Client: The site on my target, the ribonuclease P protein component of a Gammaproteobacteria bacterium, mixes exposed hydrophobic side chains with lysines and arginines. How can a binder cover the greasy parts while accommodating the charges?

The target is: MVAEWSFPRTRKLRKPDEFGRVYRDNQHRVRGQYFTVLAFSRFREVDNNCAGDTIRQSIGVTRLGVVVSKKVSKLAVQRNRIKRLIRESFRHQDFLPKGVDFVVIAKPKASQASNEQLVKELTDLWKKVHRRCATYSSP

My starting 65-residue minibinder is: GLSPAARRARLRRRIRRFIDFLLPSDDETEEDEREKEALADRALRRLLRAGNEDALYAIVMRLVQ

Consultant: Every structure and binding effect here comes from computation, not measurement. The binder's first and third helices cover the hydrophobic surface, while its D26 pairs with target K107, and its D32 and E35 with target K71.

Client: With D32N and V64I, does the binder become less sticky?

Consultant: No, it is predicted to be stickier, and both substitutions carry forward. In the second helix, N32 gives up the salt bridge to target K71. In the third, I64 keeps a backbone hydrogen bond to target K70 and adds packing against S69. The larger side chain may help, but neither substitution is tested alone.

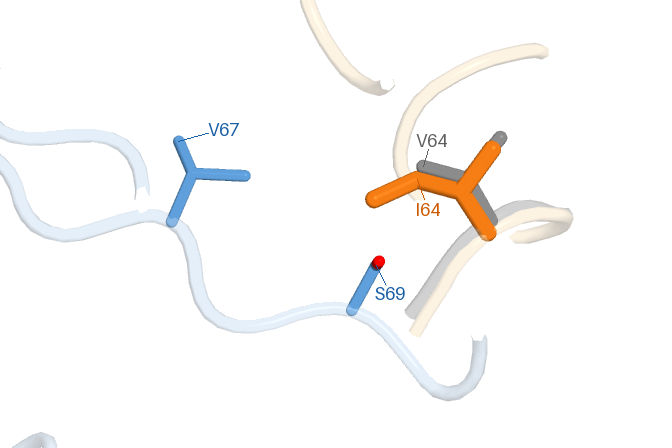
V64I beside target V67 and S69, with the old side chain gray, the new one orange and target residues blue. Dashes in these pictures mark polar contacts in a single prediction; the text follows the consensus of the predictions, so the two can differ.

Client: Is the effect of F18W with Y57L positive, negative or null?

Consultant: Strongly negative, by prediction, with no reliable binding arrangement. Beforehand, binder F18 rests on target Y23, while binder Y57 covers target P16, G20 and Y23 and hydrogen-bonds to R24. Enlarging one ring or removing the other could spoil that fit.

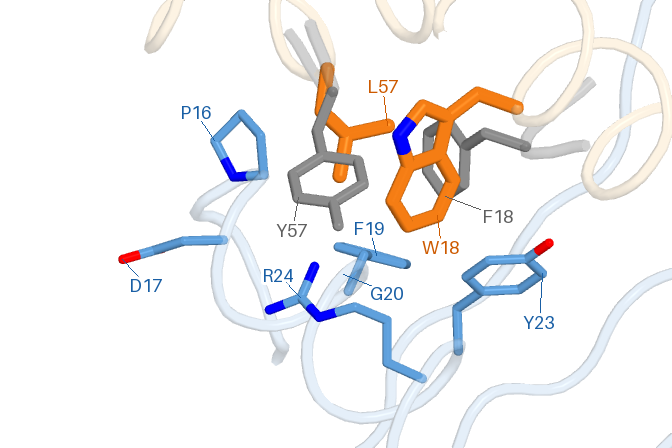
Y57L and F18W with target P16, G20, Y23 and R24.

Client: Gain, loss or no change from Y57F?

Consultant: A large predicted loss. The ring still lies against target P16, G20 and Y23, but only packs against R24 instead of hydrogen-bonding to it. The hydroxyl seems important, whether or not that bond is the reason.

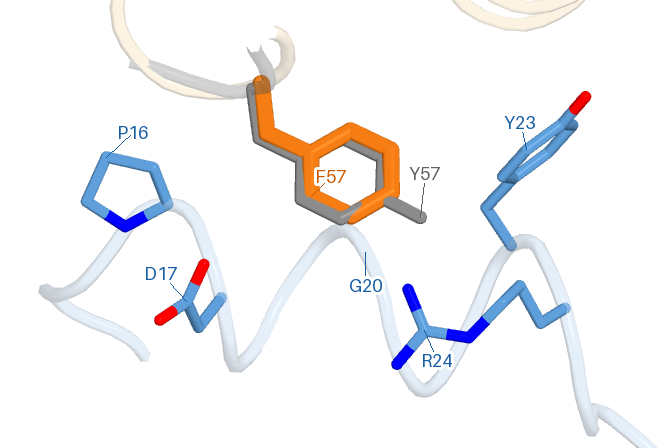
Y57F against target P16, G20, Y23 and R24.

Client: Would P24E together with Y57F be worth keeping?

Consultant: No, predicted binding declines sharply, and the binder cannot be placed with confidence. Its loop residue P24 previously touches target I105. Since Y57F is damaging alone, the glutamate's share is unclear.

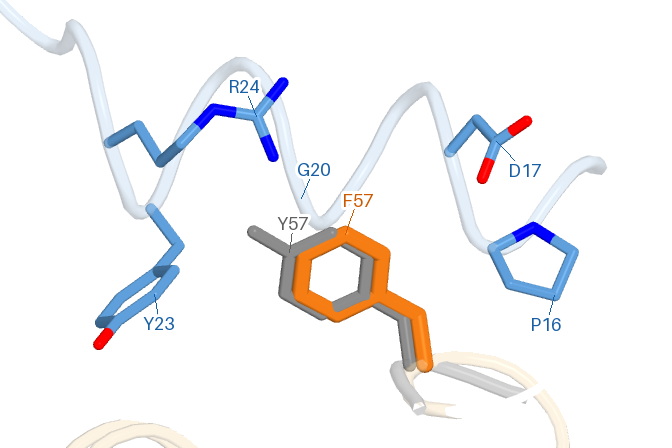
The Y57F substitution near target P16, G20, Y23 and R24.

Client: Does P24Q weaken or strengthen binding?

Consultant: It strengthens modelled binding and joins the best design so far. Glutamine retains proline's contact with target I105, reaches T36 and K107, and hydrogen-bonds to T36. A neutral amide seems to suit this partly polar strand surface, even though binder L23 loses its packing against target K71.

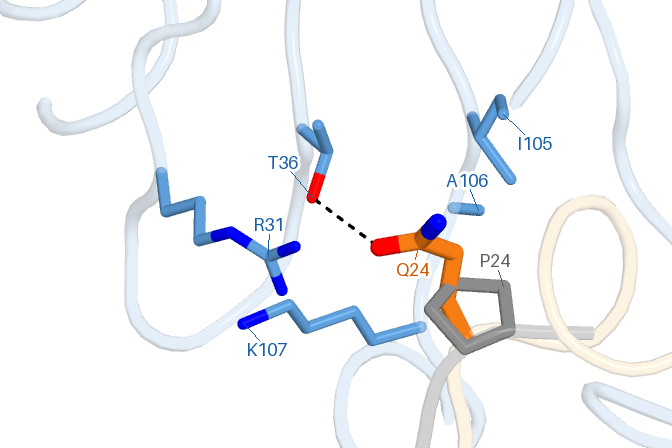
P24Q beside target T36, I105 and K107.

Client: Is F18M harmful or helpful?

Consultant: Very harmful, the prediction suggests, leaving no dependable pose. Flexible methionine probably cannot replace the flat face that this first-helix phenylalanine offers target Y23.

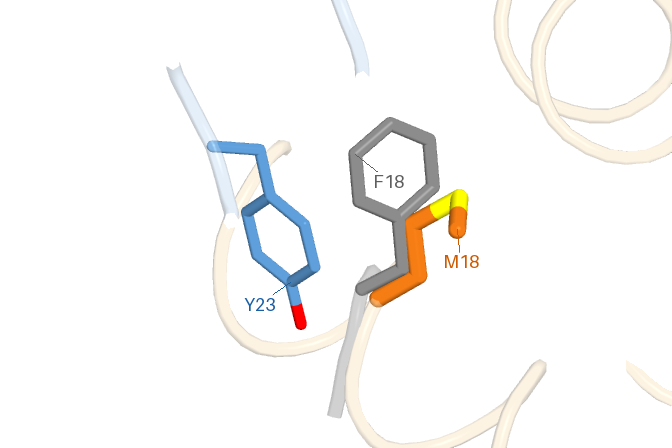
F18M next to target Y23.

Client: With Q24 now in the binder, does Y57F make it less sticky?

Consultant: Yes, it is computed to be far less sticky. The ring keeps target P16, G20 and Y23 and adds R24. Here the tyrosine shows no hydrogen bond to lose, so the contacts do not explain the drop.

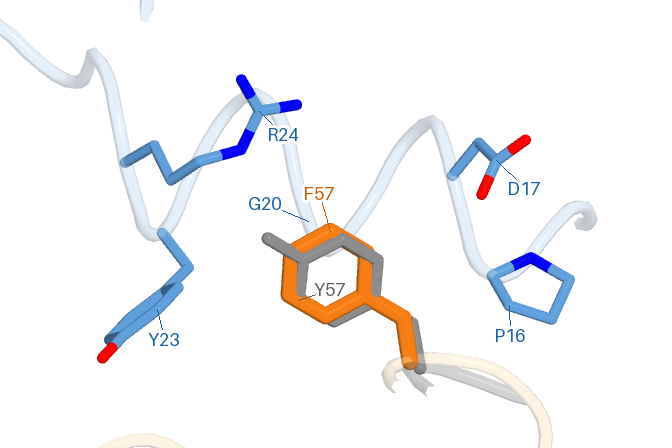
Y57F amid target P16, G20, Y23 and R24.

Client: Is R17Q with A58V positive, negative or null for affinity?

Consultant: The expected effect is strongly negative, and the docking becomes uncertain. Binder R17 only grazes target Y23, whereas binder A58 sits against target P16. Branched valine may crowd that spot or strain the third helix, but the two substitutions cannot be separated.

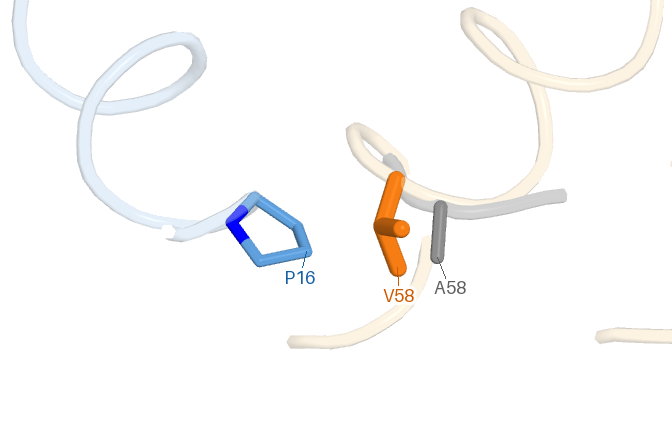
A58V facing target P16.

Client: Gain, loss or no change from M61F?

Consultant: A large computed loss. This third-helix position still contacts target P16 and F19, but binder I64 loses its backbone hydrogen bond to target K70. A rigid ring may displace the helix end where methionine can adapt.

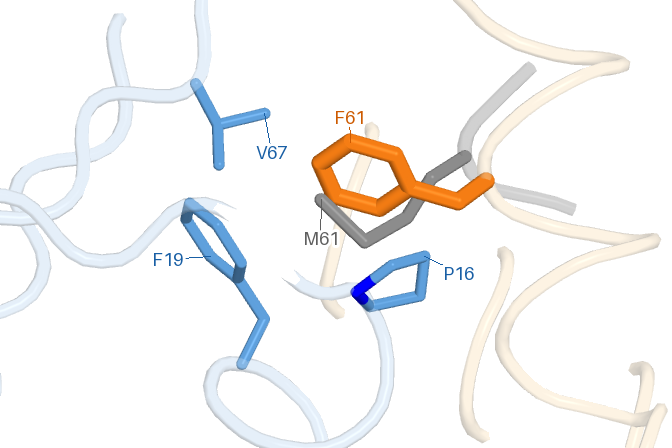
M61F with target P16, F19 and V67.

Client: Would F18L be worth adopting?

Consultant: No, predicted binding declines. Leucine keeps target Y23 and adds F19, and other contacts shift. Binder L22 and Y57 also reach target F19, binder M61 trades target P16 for V67, and binder D26 loses its salt bridge to target K107. The added packing apparently does not compensate.

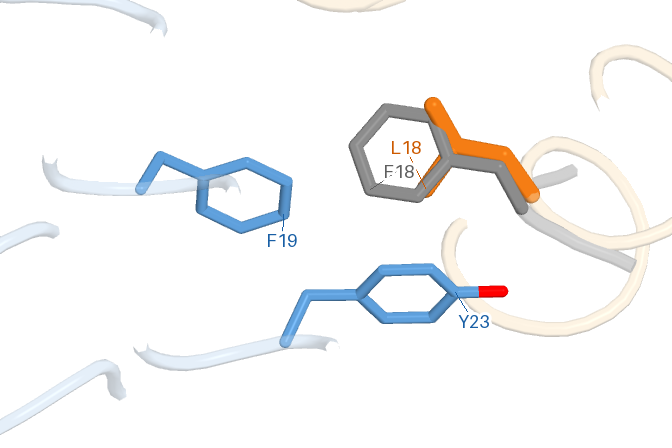
L18 replacing binder F18 beside target F19 and Y23.

Client: Does Q24E weaken or strengthen binding?

Consultant: It greatly weakens predicted binding, with no trustworthy complex. Glutamine hydrogen-bonds to target T36 and lies against I105 and K107. Glutamate has a similar shape but cannot donate a hydrogen bond, and its charge may be costly to bury, even near a lysine.

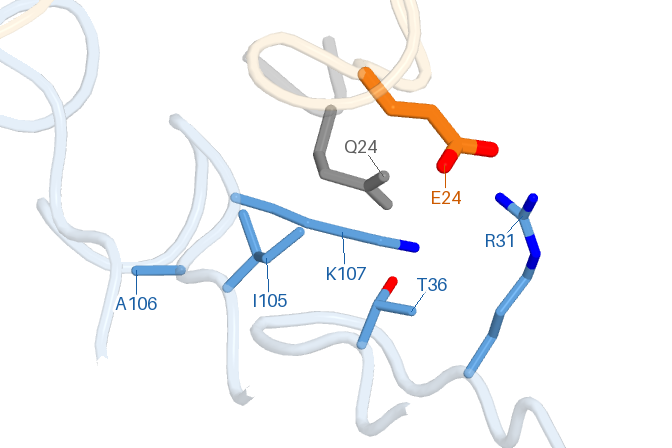
Q24E, overlaid on the earlier design's pose, near target T36, I105 and K107.

Client: Is M61Y harmful or helpful?

Consultant: Very harmful in the model, which finds no convincing placement. As with phenylalanine, an aromatic ring seems ill suited to the space methionine fills against target P16 and F19.

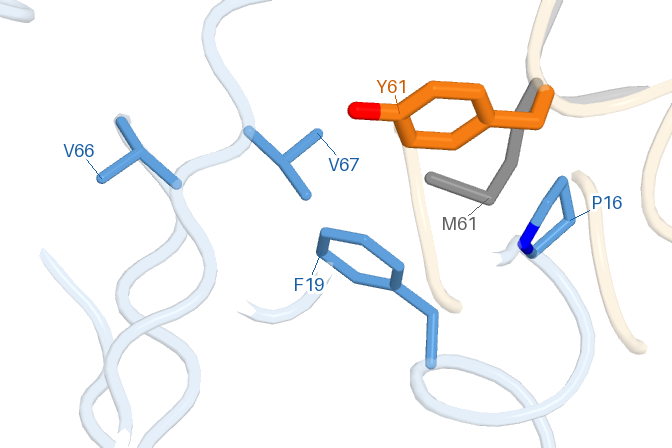
M61Y among target P16, F19, V66 and V67.

Client: Does the S25V variant become less sticky?

Consultant: No, it is predicted to be stickier and becomes the best design so far. Serine in this loop hardly reaches target P108, while valine packs against target K71. Lysine has a hydrocarbon stem beneath its charge, which plausibly suits a small hydrophobic partner.

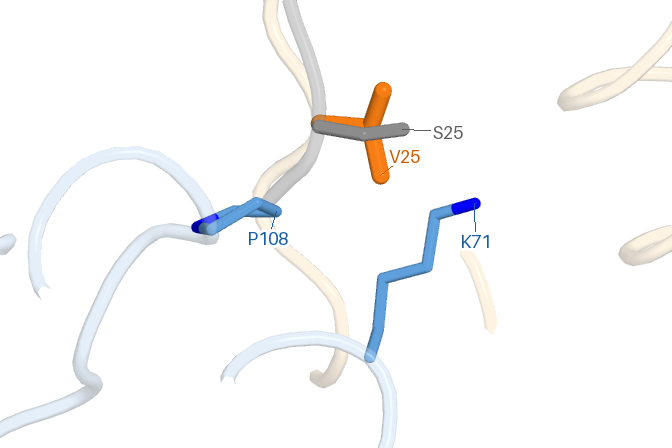
S25V near target K71 and P108.

Client: Is the effect of L23I positive, negative or null?

Consultant: About null, by prediction, so leucine stays. At the end of the first helix, it only brushes target S69, K71, A106 and P108. Isoleucine packs against K71, but binder V25 loses that contact and binder Q24 loses target K107, so the changes may cancel.

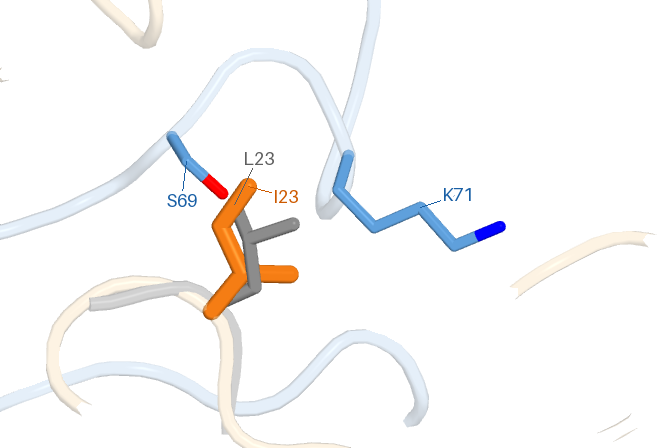
L23I beside target S69 and K71.

Client: Gain, loss or no change from F18W with A58V?

Consultant: A large predicted loss, with the bound position unresolved. Both add bulk where the binder already meets the target, at Y23 and P16 respectively. Crowding is plausible, but neither substitution is isolated.

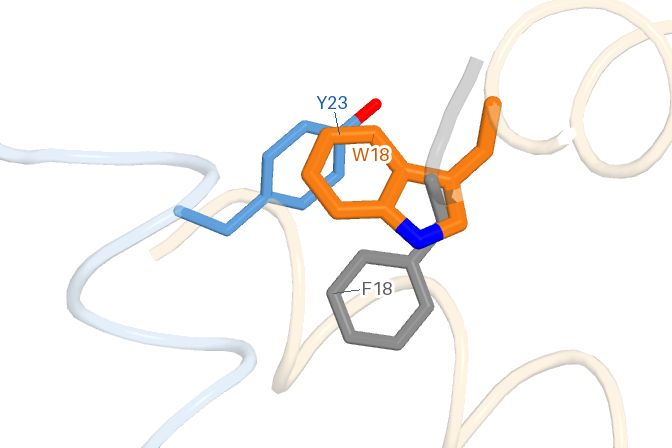
F18W, superimposed on the earlier design's pose, beside target Y23.

Client: Would F21Y with D26N be worth keeping?

Consultant: No, modelled binding falls steeply. The first-helix ring still covers target Y23, L38 and I105, but neutral N26 in the binder's loop forfeits the salt bridge to target K107, and binder Q24 loses packing against target T36. The missing charge, a hydroxyl in greasy surroundings, or both could be responsible.

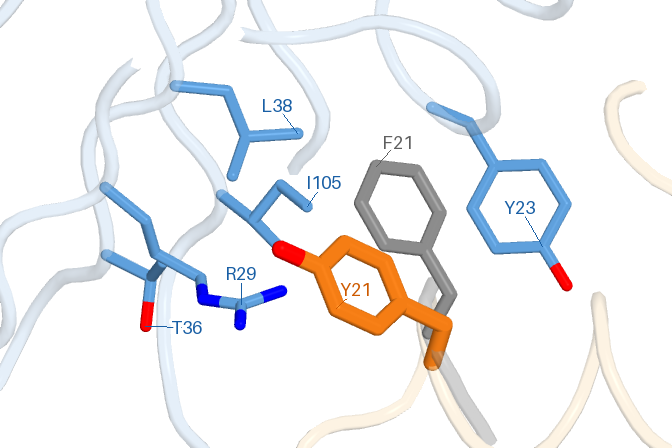
F21Y with target Y23, T36, L38 and I105.

Client: Do L22K and V25T together weaken or strengthen binding?

Consultant: They are predicted to weaken it greatly, leaving no credible pose. Beforehand, binder L22 touches target V67 and binder V25 touches target K71. Both positions become more polar, and lysine brings positive charge toward an already basic surface, though the blame cannot be divided.

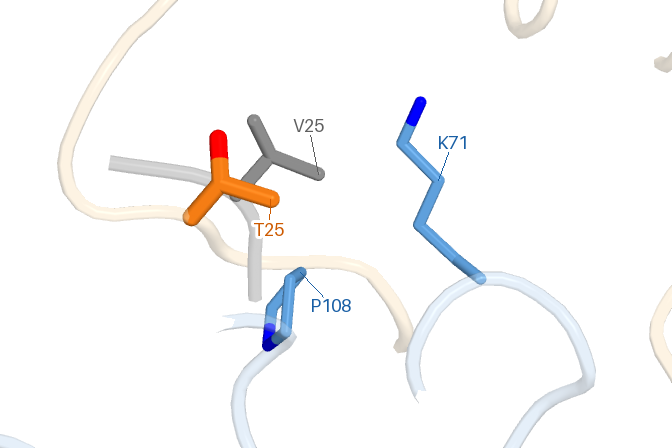
V25T, laid over the earlier design's pose, near target K71 and P108.

Client: Which design is best overall?

Consultant: The one carrying P24Q, S25V, D32N and V64I. It is predicted to bind far better than the start, with a confident interface in which binder N32 hydrogen-bonds to target K71.

Its sequence is: GLSPAARRARLRRRIRRFIDFLLQVDDETEENEREKEALADRALRRLLRAGNEDALYAIVMRLIQ

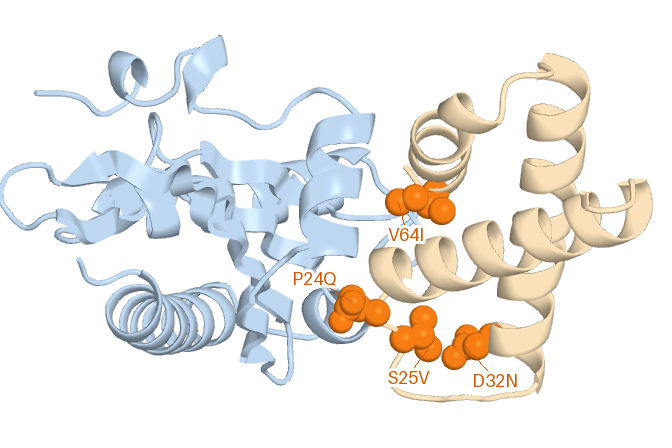
The final complex, with the target pale blue, the binder pale orange and the substituted side chains as orange spheres.

Client: What does this target want from a binder?

Consultant: The predictions favor a closely fitted hydrophobic center: binder F18, F21 and Y57, hydroxyl included, around target Y23; small A58 and flexible M61 against target P16; and L22 on target V67. Around it, they favor a neutral amide at binder position 24 for target T36, valine at 25 for target K71, and acidic D26 and E35 for the target's lysines. Binder N32 and I64 are supported as a pair, with the binder's terminal backbone hydrogen-bonded to target K70.

They disfavor methionine or leucine at binder position 18, phenylalanine at 57, aromatic rings at 61 and negative charge at 24. Extra bulk at 18 or 58 and added polarity at 21, 22 or 25 also look risky, though that evidence comes only from paired substitutions.